# Side-chain replacements in a minibinder against a PadR-domain protein

The target was the transcription regulator PadR N-terminal domain-containing protein from Actinomycetes.

Target sequence: MSVIERRSLVLRGVLDLCLLSLLGERPVYGYELTERLAERDLLVSGGSAYPLLARLEKAGLVTSDKRPSLSGPPRKYYSLSETGIEALKSGTAEWIAISSSVTSLLQSPKPSTDNRTGVA

Starting binder sequence: MPYYLEKYGSEEEAEKAMREFLSDQFGLNEKDVKLLKRLYKERGLPYEALLDGAYLMFYVEKPSELDEIFEEAIKEVLRRKQ

In silico complex, binder last:
Amino acid sequence: MSVIERRSLVLRGVLDLCLLSLLGERPVYGYELTERLAERDLLVSGGSAYPLLARLEKAGLVTSDKRPSLSGPPRKYYSLSETGIEALKSGTAEWIAISSSVTSLLQSPKPSTDNRTGVA
Amino acid sequence: MPYYLEKYGSEEEAEKAMREFLSDQFGLNEKDVKLLKRLYKERGLPYEALLDGAYLMFYVEKPSELDEIFEEAIKEVLRRKQ
Repeated sequence: MSVIERRSLVLRGVLDLCLLSLLGERPVYGYELTERLAERDLLVSGGSAYPLLARLEKAGLVTSDKRPSLSGPPRKYYSLSETGIEALKSGTAEWIAISSSVTSLLQSPKPSTDNRTGVA
Repeated sequence: MPYYLEKYGSEEEAEKAMREFLSDQFGLNEKDVKLLKRLYKERGLPYEALLDGAYLMFYVEKPSELDEIFEEAIKEVLRRKQ
């Protein structure tokens, strides 16, 4: 499995949480969300966020409304729903637990050592 | 074979869907869409590639070169508006 393939698979598993987290800060429109993900190196491709936002809205985790713009037509802003806030909270806790367990395993001493990792 | 025809059945309906997507997600108006079309022409890309790029970006979760080209063109339109 290539580095690019592994990274893509991992990111696809958490992109929904990342979108929910960004929306937890304030309402945002779709392009801004992709910019925010790209800044954090969390975007697999430019198109990966838009279908996911549609699915999150269909699932009731986000809502949207069109808001006036000074320089163009109204934009579609996304916000967390009450269910989305709950999903973000539980998903964050699950991710922290899973990632901690994986990290601990990956950093385990190899068989030829005396299991000295706890000293440092 | 254009993906947008399978989804929309016509070029006219695909363009209507593209314009709604561009307005909703990027706040682009008719003048911005004209610029986007010109950028595609300057790159030697057919109009059908524009419609497919919009479709793939909005409906398909898998990365593709067409939606990346589409996004880069949109970024250039946005940059010129500033």

All structures and effects of sequence changes were inferred from computational predictions rather than measured.

## p.Gln25Tyr and p.Glu71Asp

Binder Gln25 hydrogen-bonded to target Tyr78 and the Tyr31 backbone and lay against Tyr50, while binder Glu71 rested on target Gly46. Together, the replacements decreased predicted affinity, so the starting binder remained the parent sequence. No reliable binding mode emerged, perhaps because a bulky ring could not reproduce glutamine's fit among the tyrosines.

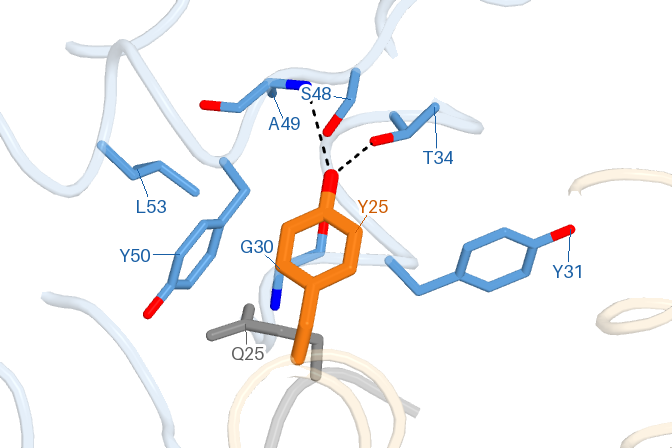
p.Gln25Tyr near target Tyr31 and Tyr50, with the old side chain gray, the new orange and target residues blue. Only one of the repeated predictions is pictured each time, with dashes for its possible hydrogen bonds; a bond that most other predictions lack is treated as absent in the text.

## p.Met57Leu and p.Phe58Tyr

Binder Met57 contacted target Gly47 and Tyr50, and binder Phe58 grazed target Tyr50 and Pro51. With both replacements, the target was predicted to find the binder an essentially unchanged partner, and neither was kept. Leu57 retained only the Tyr50 contact and Tyr58 stayed peripheral, suggesting tolerance of similar side chains.

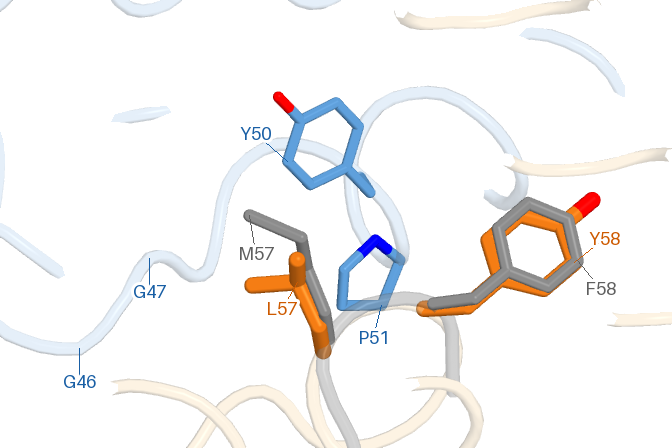
p.Met57Leu and p.Phe58Tyr beside target Gly47, Tyr50 and Pro51.

## p.Asn29Gly and p.Asp67Ala

Asn29, in a binder loop, leaned on target Pro73, while Asp67, in binder helix 5, brushed target Gly47. This variant was expected to bind far more strongly, and it became the parent sequence. Gly29 and Ala67 made only slight contacts, but binder Glu68 gained a hydrogen bond to target Ser45. Glycine may have eased the loop's turn, or alanine steadied the helix; their contributions were not separated.

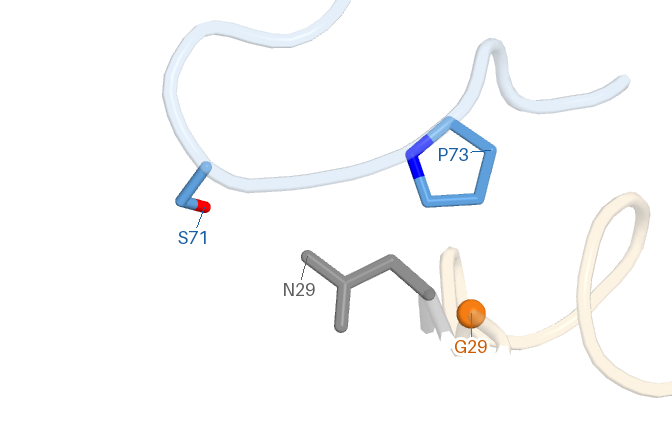
p.Asn29Gly beside target Ser71 and Pro73.

## p.Ser23Ala and p.Lys34Glu

Binder Ser23 contacted target Pro73 and hydrogen-bonded to the Pro74 backbone; binder Lys34 had no consistent partner. When the replacements were modeled, the complex was about as stable, and the parent sequence stood. Ala23 still met Pro73. Gains elsewhere, including binder Lys75 against target Tyr31, may have offset the loss of binder Gln25's backbone hydrogen bond.

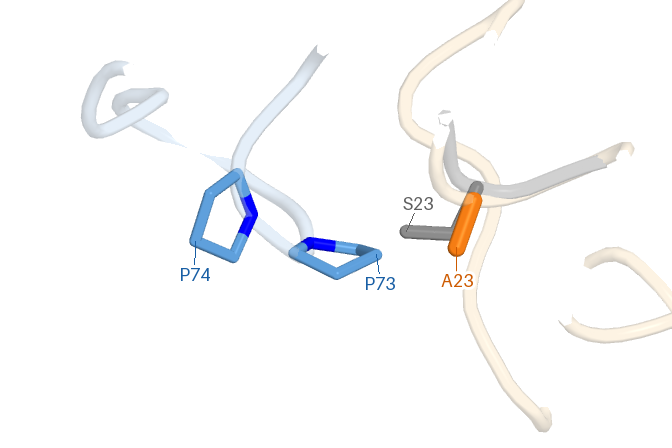
p.Ser23Ala beside target Pro73 and Pro74.

## p.Gln25Tyr and p.Phe58Tyr

Gln25, in binder helix 2, engaged target Tyr31, Tyr50 and Tyr78, whereas binder Phe58 skimmed target Tyr50 and Pro51. With these replacements, binding was predicted to be far poorer, and both were dropped. The binder could not be placed reliably. Since Tyr58 had been tolerated earlier, Tyr25 was the likelier cause.

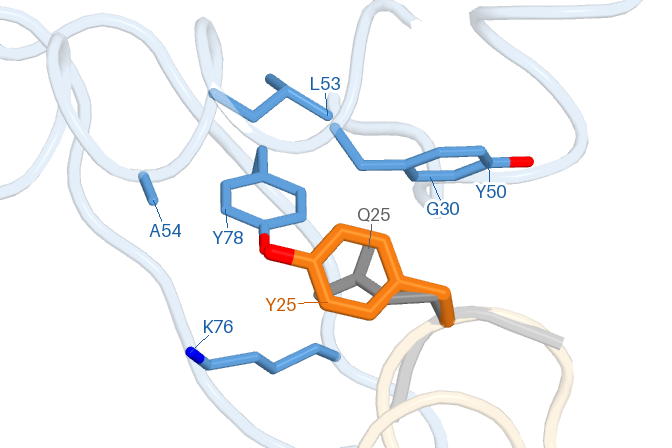
p.Gln25Tyr among target Tyr50, Lys76 and Tyr78.

## p.Asp24Glu and p.Glu61Ile

Binder Asp24 and Glu61 formed salt bridges with target Lys66 and Arg55, respectively. The double change greatly decreased predicted affinity and was rejected. No dependable complex resulted. Isoleucine cannot pair with arginine, and glutamate's extra length may have disturbed the other bridge.

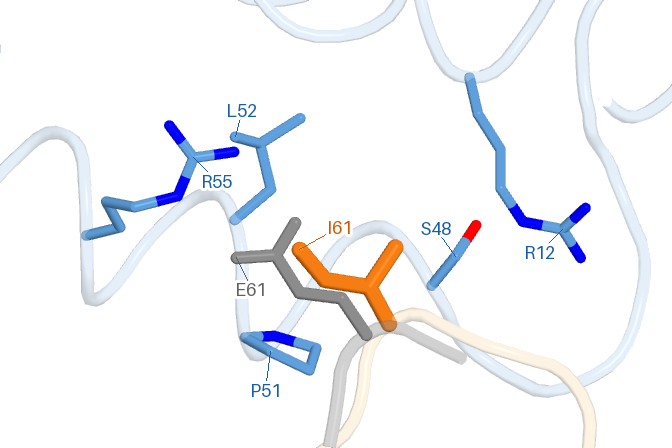
p.Glu61Ile, overlaid on the earlier pose, near target Pro51 and Arg55.

## p.Gly27Trp and p.Glu61Ile

Binder Gly27 lightly touched target Gly72, Pro73 and Arg75, while binder Glu61 met target Pro51 and Arg55. The target was predicted to find this variant a far looser partner, so the parent sequence stayed. Its placement was uncertain; either a crowded loop or the missing salt bridge could have been responsible.

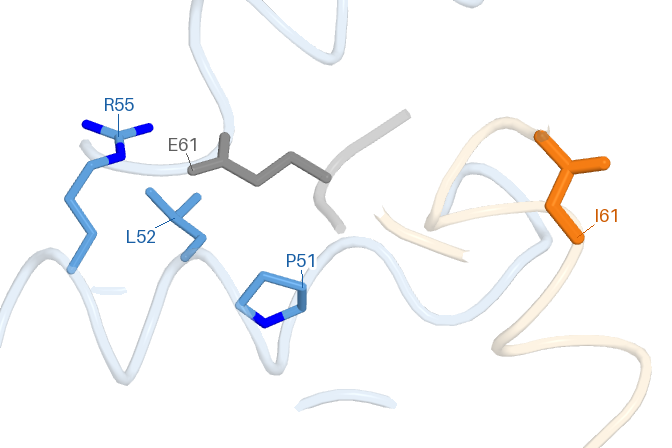
p.Glu61Ile, superposed on the earlier pose, beside target Pro51, Leu52 and Arg55.

## p.Phe58Met and p.Tyr59Ile

In binder helix 4, Phe58 and Tyr59 both grazed target Pro51, the former also reaching Tyr50. Binding was expected to be stronger than the parent sequence's, and both replacements were carried forward. Met58 and Ile59 made the same marginal contacts, which left the gain unexplained.

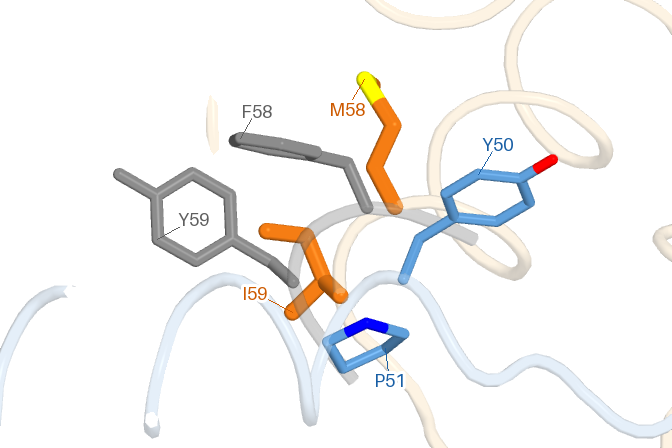
p.Phe58Met and p.Tyr59Ile near target Tyr50 and Pro51.

## p.Leu28Thr and p.Gly29Ser

Binder loop residues Leu28 and Gly29 both brushed target Pro73. When the replacements were modeled, the complex was strongly destabilized, and they were discarded. The binder shifted, neither new residue held a contact, and its Ser23, Gln25 and Pro63 each lost an interaction. This loop may therefore have positioned other parts of the interface.

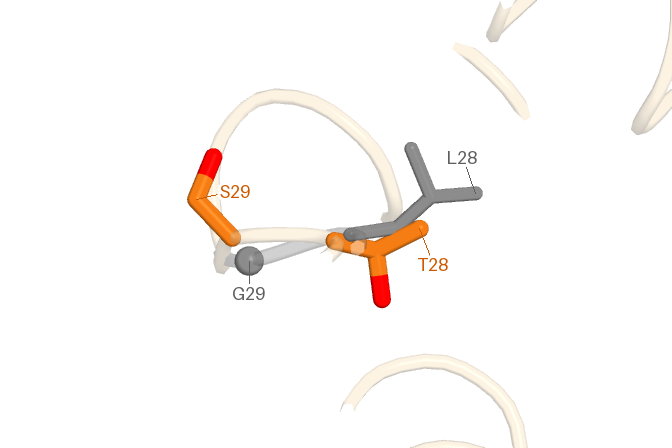
p.Leu28Thr and p.Gly29Ser, with the old binder laid onto the new pose and no target residue close enough to draw.

## p.Phe21Ile and p.Lys75Ala

Binder Phe21 lay against target Tyr50, and binder Lys75 skirted target Tyr31 and Glu35. With both replaced, binding was predicted to be far poorer, and the parent sequence was retained. No convincing arrangement was found. Lost aromatic packing was a plausible cause, although it was not isolated.

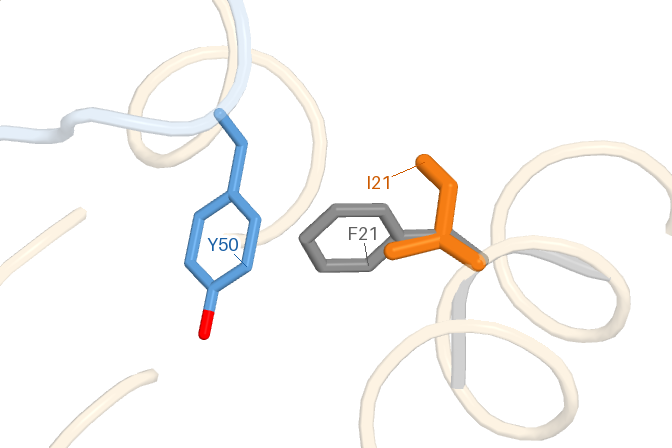
p.Phe21Ile, overlaid on the earlier pose, beside target Tyr50.

## p.Ser23Ala and p.Met58Gln

Binder Ser23 rested on target Pro73, while binder Met58 bordered target Tyr50 and Pro51. These changes did not appreciably alter predicted affinity and were not adopted. Both new residues kept those contacts, though binder Pro63 left target Gly47 and binder Ser64 lost its backbone bond to target Gly46. Position 58 apparently accepted a polar side chain.

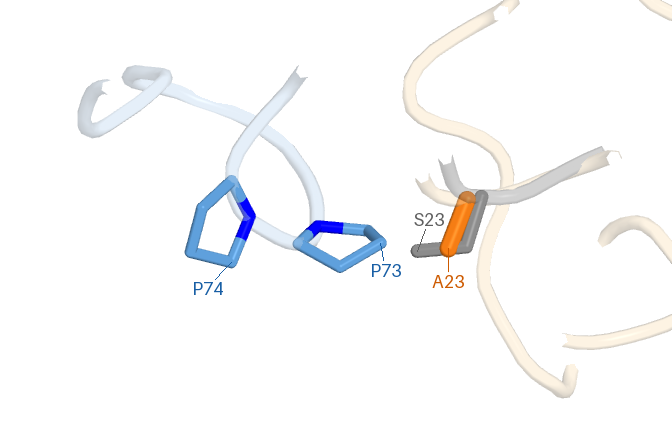
p.Ser23Ala near target Pro73 and Pro74.

## p.Leu28Glu and p.Lys62Asp

Binder Leu28 grazed target Pro73, and binder Lys62 grazed target Arg12 and Gly46. The target was expected to find this variant a much looser partner, and it was set aside. Its binding mode was unresolved. As with threonine earlier, losing hydrophobic Leu28 may have unsettled the loop.

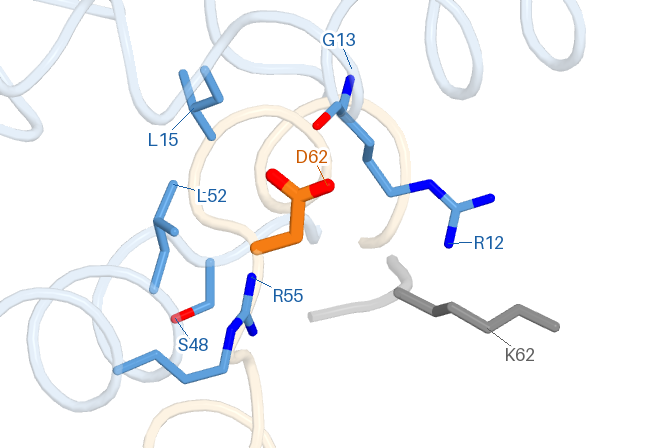
p.Lys62Asp, overlaid on the earlier pose, near target Arg12 and Arg55.

## p.Met58Arg and p.Glu61Lys

Binder Met58 lay at the edge of target Tyr50 and Pro51, and binder Glu61 paired with target Arg55. This variant was expected to bind more weakly than the parent sequence, which was kept. Arg58 remained peripheral, but Lys61 brought a positive charge close to Arg55, probably turning attraction into repulsion.

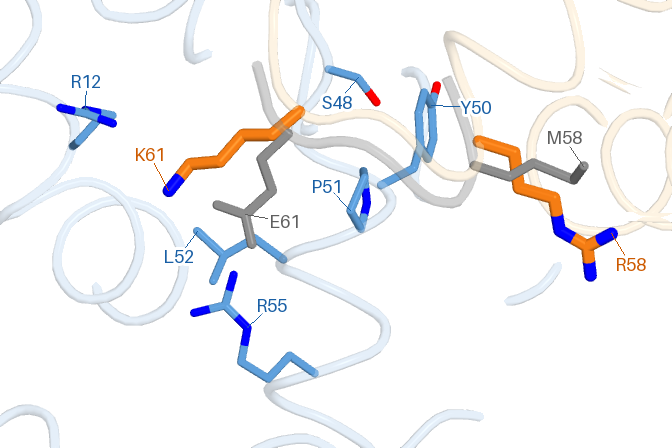
p.Glu61Lys and p.Met58Arg near target Tyr50, Pro51 and Arg55.

## p.Ser23Ile and p.Glu68Ser

Binder Ser23 contacted target Pro73; binder Glu68 hydrogen-bonded to target Ser45 and rested on Gly46. When modeled, the replacements greatly destabilized the complex, and neither was retained. Ile23 still met Pro73, whereas Ser68 scarcely reached its partners. Serine was probably too short, although isoleucine's branching may also have strained helix 2.

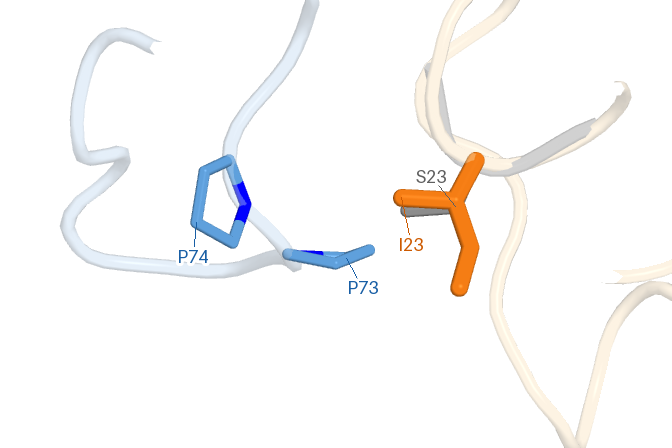
p.Ser23Ile beside target Pro73 and Pro74.

## p.Phe26Tyr and p.Leu28Phe

Binder Phe26 sat against target Tyr31 and Tyr50, with binder Leu28 just reaching target Pro73. After both replacements, predicted binding was far poorer, and the parent sequence stood. No trustworthy complex emerged. The added hydroxyl may have fitted badly against the tyrosines, or the larger residue distorted the loop.

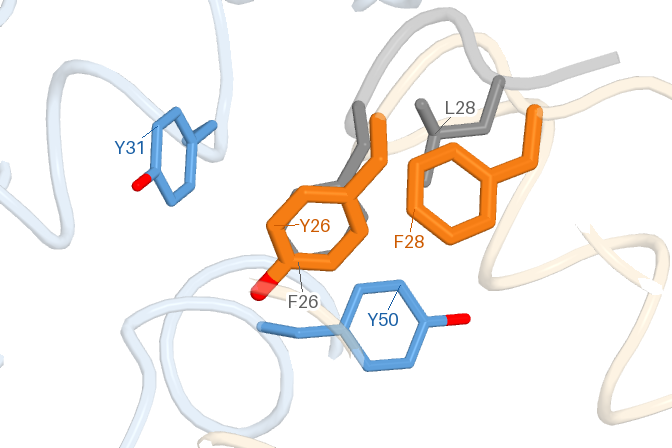
p.Phe26Tyr and p.Leu28Phe with target Tyr31 and Tyr50.

## p.Tyr40Phe and p.Met57Glu

Binder Tyr40 made no lasting target contact, while binder Met57 lay on target Tyr50 and formed a backbone hydrogen bond with Ser48. The changes sharply decreased predicted affinity and were rejected. Glu57 preserved both interactions, but binder Pro63 and Ser64 lost their respective links to target Gly47 and Gly46. A carboxylate may have been costly to bury against an aromatic ring.

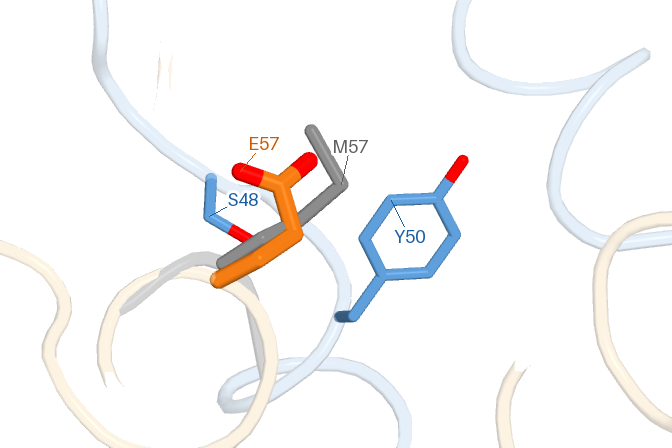
p.Met57Glu beside target Ser48 and Tyr50.

## p.Ser23Ala and p.Lys62Glu

Binder Ser23 leaned on target Pro73, and binder Lys62 brushed target Arg12 and Gly46. The target was predicted to find this variant a tighter partner, and it became the parent sequence. Ala23 kept its contact and Glu62 grazed only Arg12, although binder Ser64 lost its backbone bond to Gly46. Since earlier Ala23 variants had been neutral, charge reversal near Arg12 was the likelier contributor. If so, the earlier Asp62 variant suffered from its accompanying Glu28 or from aspartate's shorter reach.

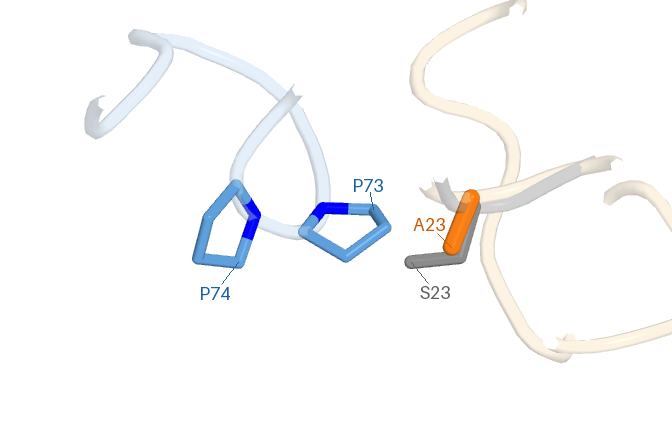
p.Ser23Ala alongside target Pro73 and Pro74.

## p.Asp24Val and p.Pro63Ser

Binder Asp24 paired with target Lys66 and shared a backbone hydrogen bond with Lys76, while binder Pro63 rested on target Gly46. Binding was expected to be far weaker than the parent sequence's, and neither replacement was kept. The binder had no reliable placement, possibly reflecting the lost charge pair or a more flexible loop.

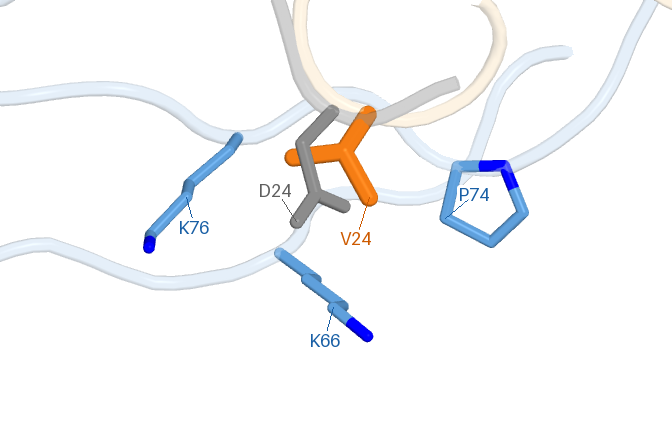
p.Asp24Val near target Lys66, Pro74 and Lys76.

## The resulting design and the target's preferences

The best design carried p.Ser23Ala, p.Asn29Gly, p.Phe58Met, p.Tyr59Ile, p.Lys62Glu and p.Asp67Ala. Its interface was confidently modeled, and its predicted binding was far better than the starting binder's.

Final binder sequence: MPYYLEKYGSEEEAEKAMREFLADQFGLGEKDVKLLKRLYKERGLPYEALLDGAYLMMIVEEPSELAEIFEEAIKEVLRRKQ

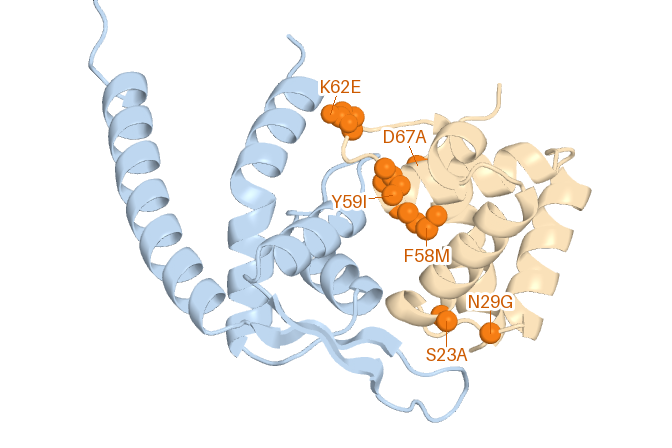
The whole final complex, with the target pale blue, the binder pale orange and side chains differing from the start as orange spheres.

Because replacements came in pairs, preferences at single positions remained inferences. The predictions favored hydrophobic packing on the target's tyrosines: binder Phe21, Phe26 and Met57 against Tyr50, and binder Phe26 and Leu78 against Tyr31, with binder Gln25 hydrogen-bonding to target Tyr31 and Tyr78. They also favored acidic binder residues Asp24, Glu61 and, more tentatively, Glu62, facing target Lys66, Arg55 and Arg12, respectively. Binder Pro63 and Glu68 covered target Gly46.

Elsewhere in the binder, the favored pattern was a small residue at 23, Gly27, Leu28 and Gly29 in the loop, Met58 with Ile59, and Ala67, although position 58 was fairly permissive. The predictions argued against bulk at 23, 25 or 27, charge at 57, a short side chain at 68, and loss of the phenylalanines at 21 and 26 or the acids at 24 and 61.